Mutating a nanobody against a DUF600 family protein

The target was a DUF600 family protein from Microbacterium.

Target sequence: MSSDVTADLIRALIENMKGASDDWETLAMVIDFSGGRFSGTHGYAYAPSGVISAVASRPSAIRPAVNAYIEDHYQPGAALPVAILVQFDRTKGEFEVTFEDSDASRWKVTPANIDEIREKLRPSFA

Starting nanobody, numbered sequentially: QVQLQESGGGLVQAGGSLRLSCAASGRTFSIAVMGWFRQAPGKEREFVATIRWSDGSTYYTDSVKGRFTISRDNAKNTVYLQMNSLKPDDTAVYYCAADDIFFRGATSKGSYTYWGQGTQVTVSS

This is the structural model for those sequences.
Amino acid sequence: MSSDVTADLIRALIENMKGASDDWETLAMVIDFSGGRFSGTHGYAYAPSGVISAVASRPSAIRPAVNAYIEDHYQPGAALPVAILVQFDRTKGEFEVTFEDSDASRWKVTPANIDEIREKLRPSFA
Amino acid sequence: QVQLQESGGGLVQAGGSLRLSCAASGRTFSIAVMGWFRQAPGKEREFVATIRWSDGSTYYTDSVKGRFTISRDNAKNTVYLQMNSLKPDDTAVYYCAADDIFFRGATSKGSYTYWGQGTQVTVSS
């Protein structure tokens, strides 16, 4: 039964997340598969105060939820995405998951793009 | 860790009423949503009602709307299910459920981490 693999994934990301301020409201977490396998996460948590915190979830702790998510969405042997973006607003209870299949640089953070990428990743739900 | 304990189940005649209670204990400060599921013999556990802890908003499955009311007591970390106009089809084990994360519109048992042991409600004709 896989009806709630997305809820399980979001729960695992949040429960194992470090770096967020206590008052965060929205989350953008990138799950990295660029080496052909799940290797880690990076992202941002956003507070109503305007504080943006760099966050990550410990890979070993979230791997079972990531694996369950992939197994629900991809057939055995299928090519994995290079990255998955999970966006969540905990005040609205709303989320969106975006798959990137080919461009490993789409959500990569660099010193040159950090201000732009943090705003690009910011969740916006109606 | 959160522990949930239901009470208030029993035998009641059709058309009657019961009030279920569910008390949460342990690390209750993180609870974002509490609610009720039920499981009739031979059937899957199904959603009944939830209440969001932050603002008290509620959501009900269609078959109980207008008959059941979920409410809360924040100070006691307790949720209640007032069940009126009971029908034999309401016969089930009622389970309290809770989670640290609110997901809008979540009616699946997999959206809830914490569960009680259940309390039997039997509605006779």

All structures and binding outcomes here are predictions, with no experiment behind them.

The first variant carried F103W, in the nanobody's CDR3 loop. F103 had nestled among the target's A7 and I10, on a helix, and F88 and F95, on strands. Predicted affinity fell, and the starting design remained the incumbent. The model could not place the variant reliably, perhaps because tryptophan was too bulky for this hydrophobic pocket.

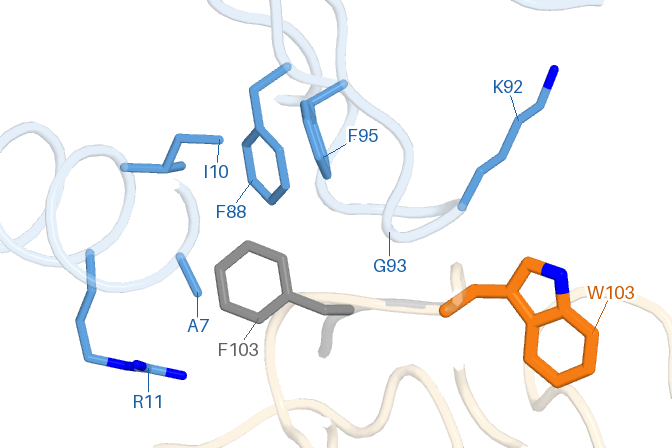
F103W near target A7, I10, F88 and F95, with the old side chain gray, the new one orange and target residues blue. Here and below, any dashes link polar atoms that lie close in one sampled model; the discussion ignores those that don't recur across predictions.

Next came R52T in CDR2, with G110R and S111N in CDR3. R52 had hydrogen-bonded to the backbone of target T91, while the backbones of G110 and S111 had bonded to target D4 and R11, respectively. This variant was far more likely to bind, by the model, and became the incumbent.

The pose shifted. T52 had no lasting contact, but R110 lay against target D4 and formed a salt bridge with D8, and N111 added a hydrogen bond to D4 while keeping the backbone bond to R11. The nanobody's S108 and T113 lost their hydrogen bonds, and its D100 escaped a like-charge encounter with target E15. Better matching of the helix's charges plausibly helped, though this comparison could not divide the credit.

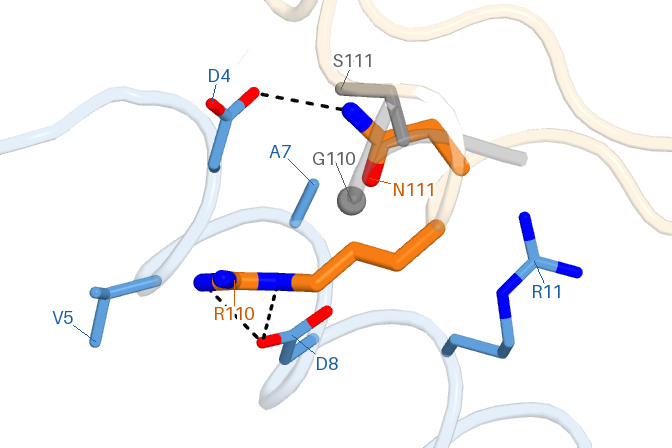
G110R and S111N beside target D4, D8 and R11.

I101G, F103L and S108R were then tried together. I101 had leaned on target R11, I14 and F88, F103 had filled its pocket and now also met R11, and S108 had rested against target D4. The set was predicted to be severely damaging. No dependable pose emerged, possibly because shrinking both I101 and F103 removed too much hydrophobic surface.

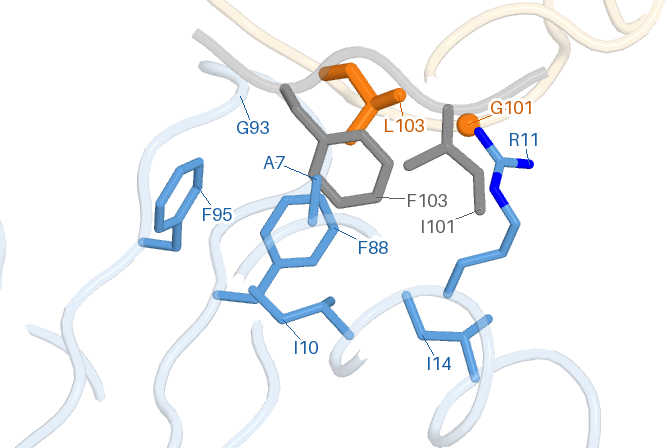
I101G and F103L near target I10, I14, F88 and F95, overlaid on the earlier design's pose.

T52R restored the original arginine where threonine had made no persistent contact. Predicted affinity fell steeply, and the model no longer settled on an arrangement. Since arginine had been accommodated in the starting design, it may have conflicted specifically with the shifted pose. The incumbent kept T52.

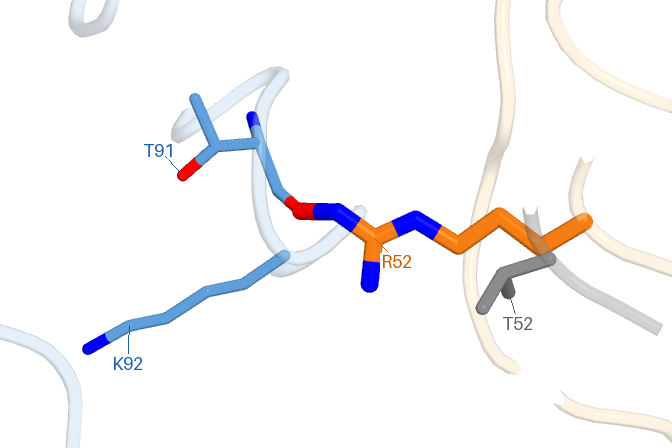
T52R near target T91 and K92.

R104K exchanged one positive side chain for another in CDR3. R104 had shared a backbone-to-backbone hydrogen bond with target G93 and had lain along E94, forming a salt bridge with it. The mutation was predicted to be advantageous and was carried forward. Lysine kept both bonds and rested against G93, while the nanobody's S54 gained a hydrogen bond to the backbone of target T91. Its smaller charged tip may have let the nanobody sit more snugly along this edge.

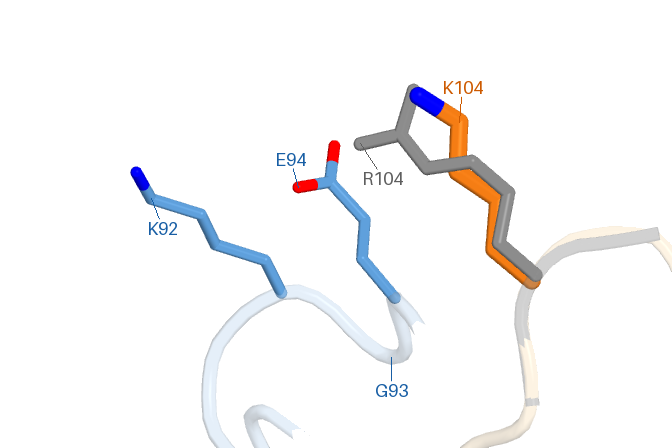
R104K beside target K92, G93 and E94.

Another variant combined I101Y, F102S and T113R. I101 had covered target R11, I14 and F88, F102 had lain over K92 and G93, and T113 had only grazed R11. By the model, it was less likely to bind than the incumbent. Y101 traded target R11 for R90, S102 made only faint contact, and the nanobody's R110 no longer rested on D4. R113 formed a salt bridge with target E15 but also pressed against the like-charged R11. That repulsion or the missing ring at 102 could have outweighed the new bridge.

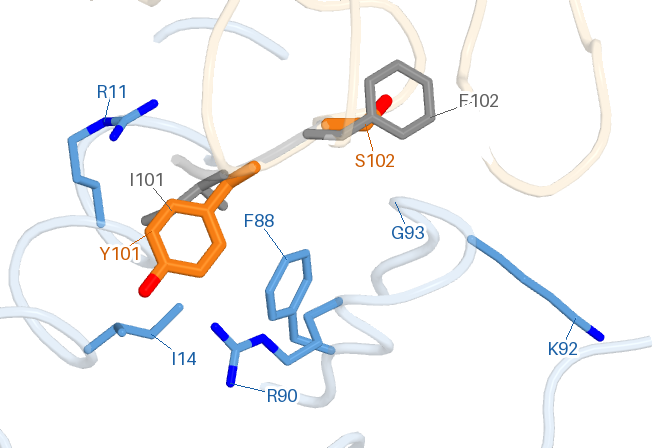
I101Y and F102S near target R11, I14, F88, R90 and K92.

F103L was then tested alone, replacing the ring that touched target A7, I10, R11, F88 and F95. Predicted affinity fell. Leucine still occupied the pocket but did not reach R11. Elsewhere in the nanobody, I101 lost target F88 and N111 lost its hydrogen bond to D4. With tryptophan also disfavored, phenylalanine seemed to have the shape that both filled the pocket and kept nearby residues in place.

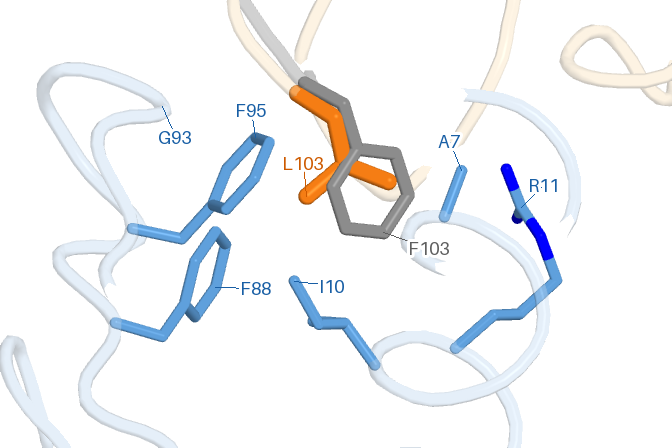
F103L among target A7, I10, R11, F88 and F95.

S54V, D99I and R110N followed. S54 had bonded to the backbone of target T91, D99 had formed a salt bridge with R11, and R110 had engaged D4 and D8. The combination was predicted to be highly damaging, and its position on the target was uncertain. It removed a hydroxyl and the charges behind both of those salt bridges, and any of these losses might have been responsible.

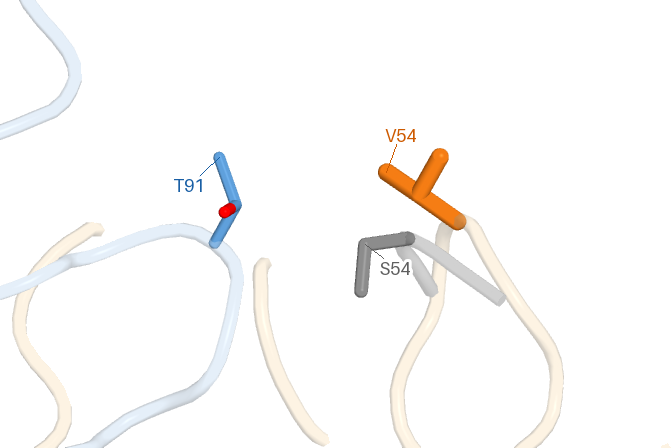
S54V near target T91, overlaid on the earlier design's pose.

The next variant carried F102Y, A106V and T113N. F102 had covered target K92 and G93, A106 had brushed S3, D4 and A7, and T113 had skimmed R11. Predicted affinity rose, and all three mutations entered the incumbent. Y102 kept the same partners and N113 stayed peripheral, while V106 fitted against target S3 and F95. The added nonpolar contact beside the F103 pocket was a plausible source of the gain, although the mutations arrived together.

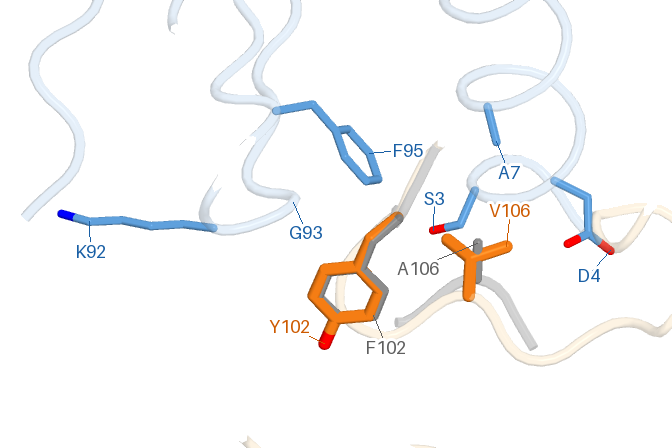
F102Y and A106V near target S3, K92, G93 and F95.

D99Y, Y102R and K104R altered the salt bridge to target R11, the ring over K92 and G93, and the lysine that engaged G93 and E94. The model found this variant far less likely to bind and gave it no trustworthy pose. Arginine at 104 had held the interface in earlier designs, so the likelier problems were the lost acid at 99 and a new positive charge beside target K92.

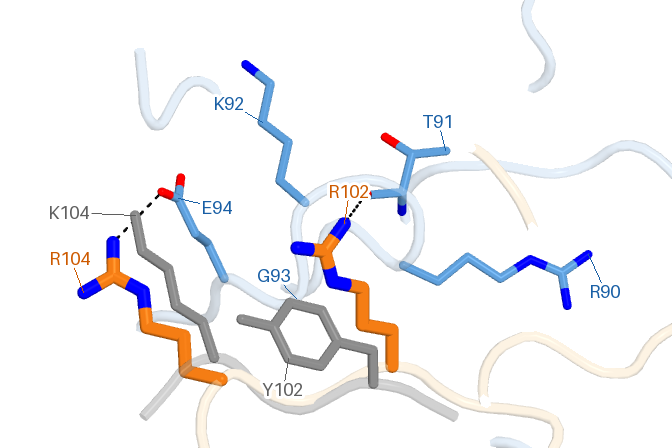
Y102R and K104R near target R90, K92, G93 and E94.

Y102R appeared again, with K104P and V106M. The old residues had contacted the target's K92 to E94 stretch and, through V106, its S3 and F95. Predicted affinity dropped sharply, with no clear docking position. Proline has neither the charge to pair with target E94 nor a backbone NH to donate a hydrogen bond, which may have mattered, though the other mutations could also have contributed.

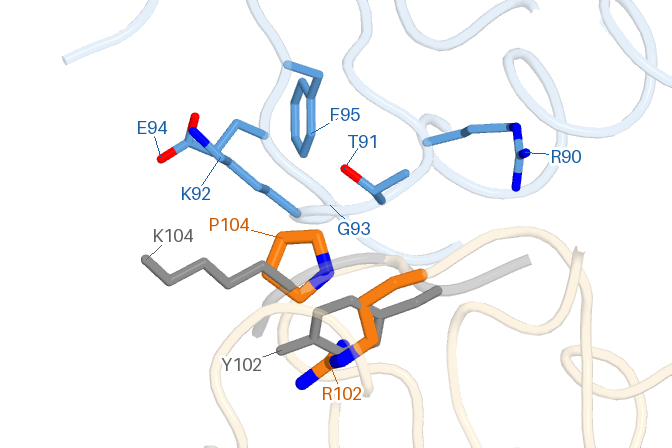
Y102R and K104P beside the target stretch from R90 to F95.

Y102D, N111I and N113L came next. Y102 had lain across target K92 and G93, N111 had bonded to D4 and R11, and N113 had been at the fringe of R11. Together they were predicted to be very damaging, and the model could not position the nanobody with confidence. Aspartate gave up the broad ring surface, and isoleucine's side chain could not hydrogen-bond to target D4, so either might explain the loss.

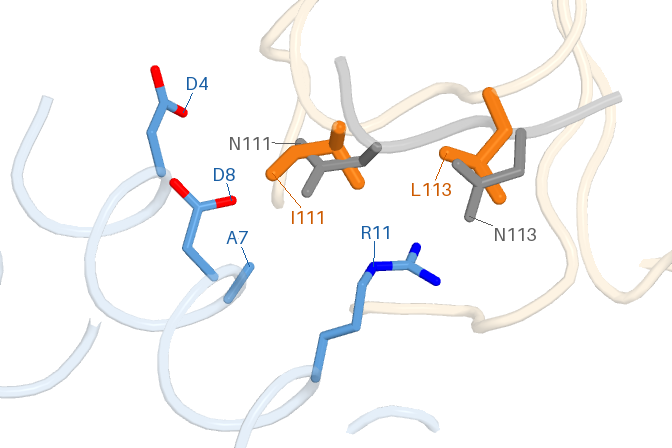
N111I and N113L near target D4, A7, D8 and R11.

R110G returned one position to its starting glycine, removing the arginine that lay against target D4 and paired with D8. Predicted affinity fell a long way. Glycine kept no regular contact, and a regained hydrogen bond from the nanobody's S108 to target D4 did not compensate. This isolated R110 as important to the incumbent, most likely as a positive partner for the acidic start of the helix.

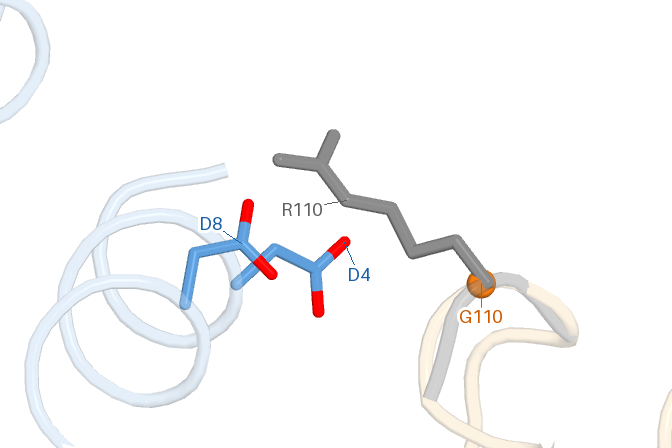
R110G beside target D4 and D8.

V106S put a small polar residue where valine had touched target S3 and F95. The variant was less likely to bind, by the model. Serine fell out of contact, the nanobody's F103 lost target R11, and N111 lost its bond to D4, although R110 gained a salt bridge to that aspartate. Valine's nonpolar bulk appeared to help seat the loop.

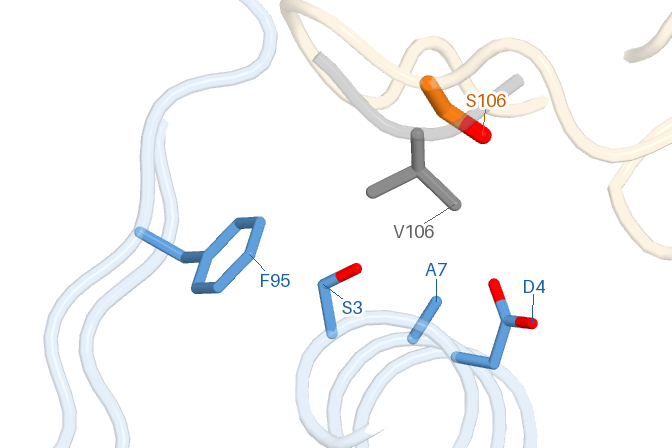
V106S near target S3, D4, A7 and F95.

D99W, K104H and N113E replaced the residues that formed salt bridges with target R11 and E94, along with an asparagine on the margin of R11. The predicted damage was large, and no pose was convincing. Neither tryptophan nor a mostly neutral histidine would be expected to preserve those bridges, which offered a likely explanation.

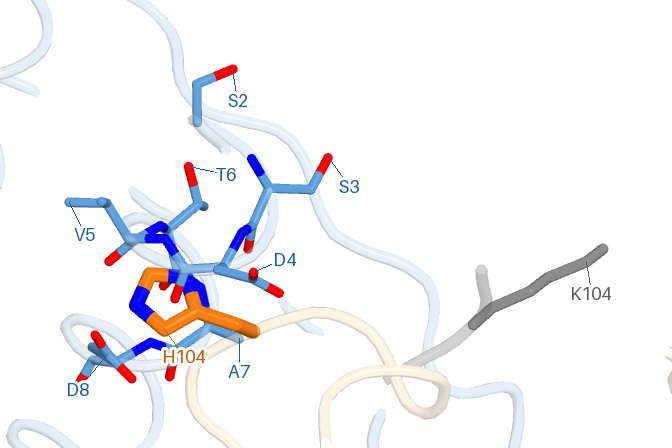
K104H with target residues S2 to D8, overlaid on the earlier design's pose.

D99Q alone swapped the acid paired with target R11 for a neutral amide. Predicted affinity fell heavily. Q99 hardly reached R11, and the nanobody's D100 took over the salt bridge but came close to the like-charged target E15. The nanobody's R45 picked up target M1, while S54 lost its bond to T91, V106 lost F95 and R110 lost its bridge to D8. The acid at 99 thus seemed to hold the wider interface in register, consistent with the poor predictions whenever it was replaced.

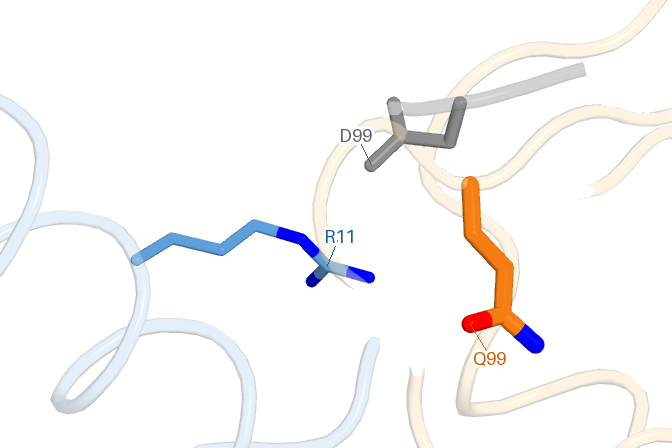
D99Q beside target R11.

I101V, F103Y and N111D were chemically modest mutations of the hydrophobic pair around target F88 and the asparagine bonded to D4 and R11. The variant was much less likely to bind, by the model, which could not dock it reliably. Trimming I101, pushing a hydroxyl into a nonpolar pocket and placing an acid beside target D4 were all possible causes.

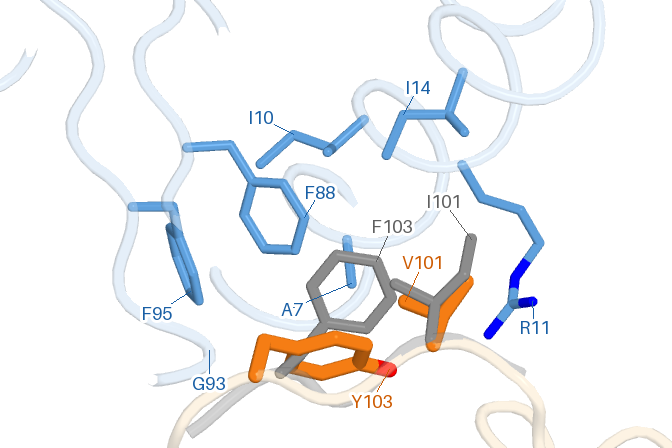
I101V and F103Y near target I10, I14, F88 and F95, overlaid on the earlier design's pose.

F103Q, S108R and N113E changed the pocket-filling phenylalanine and residues that had only lightly touched target D4 and R11. They were predicted to be strongly damaging. The nanobody took a different pose, with Q103 against target H42, Y44, A54 and V109 and hydrogen-bonded to G43, Y44 and V55. E113 paired with target K18, and R108 found no stable partner. Losing the hydrophobic anchor probably released the original site, and the new contacts did not make up for it.

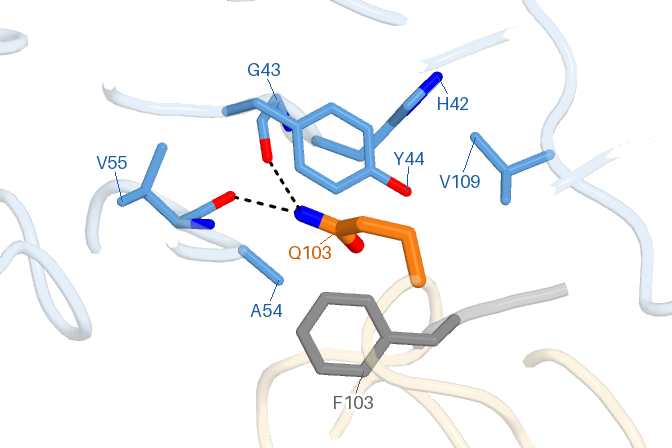
F103Q near target H42, G43, Y44, A54, V55 and V109, with the old nanobody overlaid on the new pose.

The best design overall carried R52T, F102Y, R104K, A106V, G110R, S111N and T113N. It had a confidently modelled interface and was predicted to be far more likely to bind than the starting nanobody.

Final sequence: QVQLQESGGGLVQAGGSLRLSCAASGRTFSIAVMGWFRQAPGKEREFVATITWSDGSTYYTDSVKGRFTISRDNAKNTVYLQMNSLKPDDTAVYYCAADDIYFKGVTSKRNYNYWGQGTQVTVSS

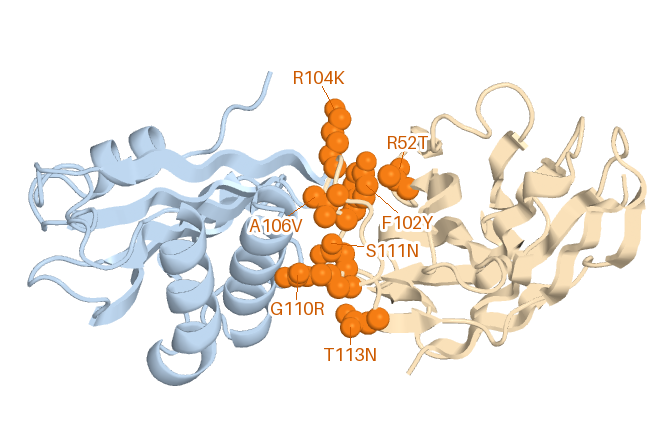
The final complex, with the target pale blue, the nanobody pale orange and side chains that differ from the start as orange spheres.

For this target, the predictions favor a CDR3 with a hydrophobic center and matched charges around it. Phenylalanine at 103 fills the pocket formed by target A7, I10, F88 and F95, flanked by isoleucine at 101, an aromatic ring at 102 and valine at 106. Around them, the nanobody is best served by aspartate at 99 for target R11, arginine at 110 for D4 and D8, and lysine at 104 for E94, with its backbone bonded to G93. N111 and S54 supply hydrogen bonds to target D4 and T91, though neither was tested alone.

The predictions argue against resizing the ring at 103, removing the charge at 99 or 110, putting serine at 106, or returning arginine to 52 in this pose. Charged residues at 102 also fared badly, though only alongside other mutations. New salt bridges did not rescue variants that disturbed these central contacts.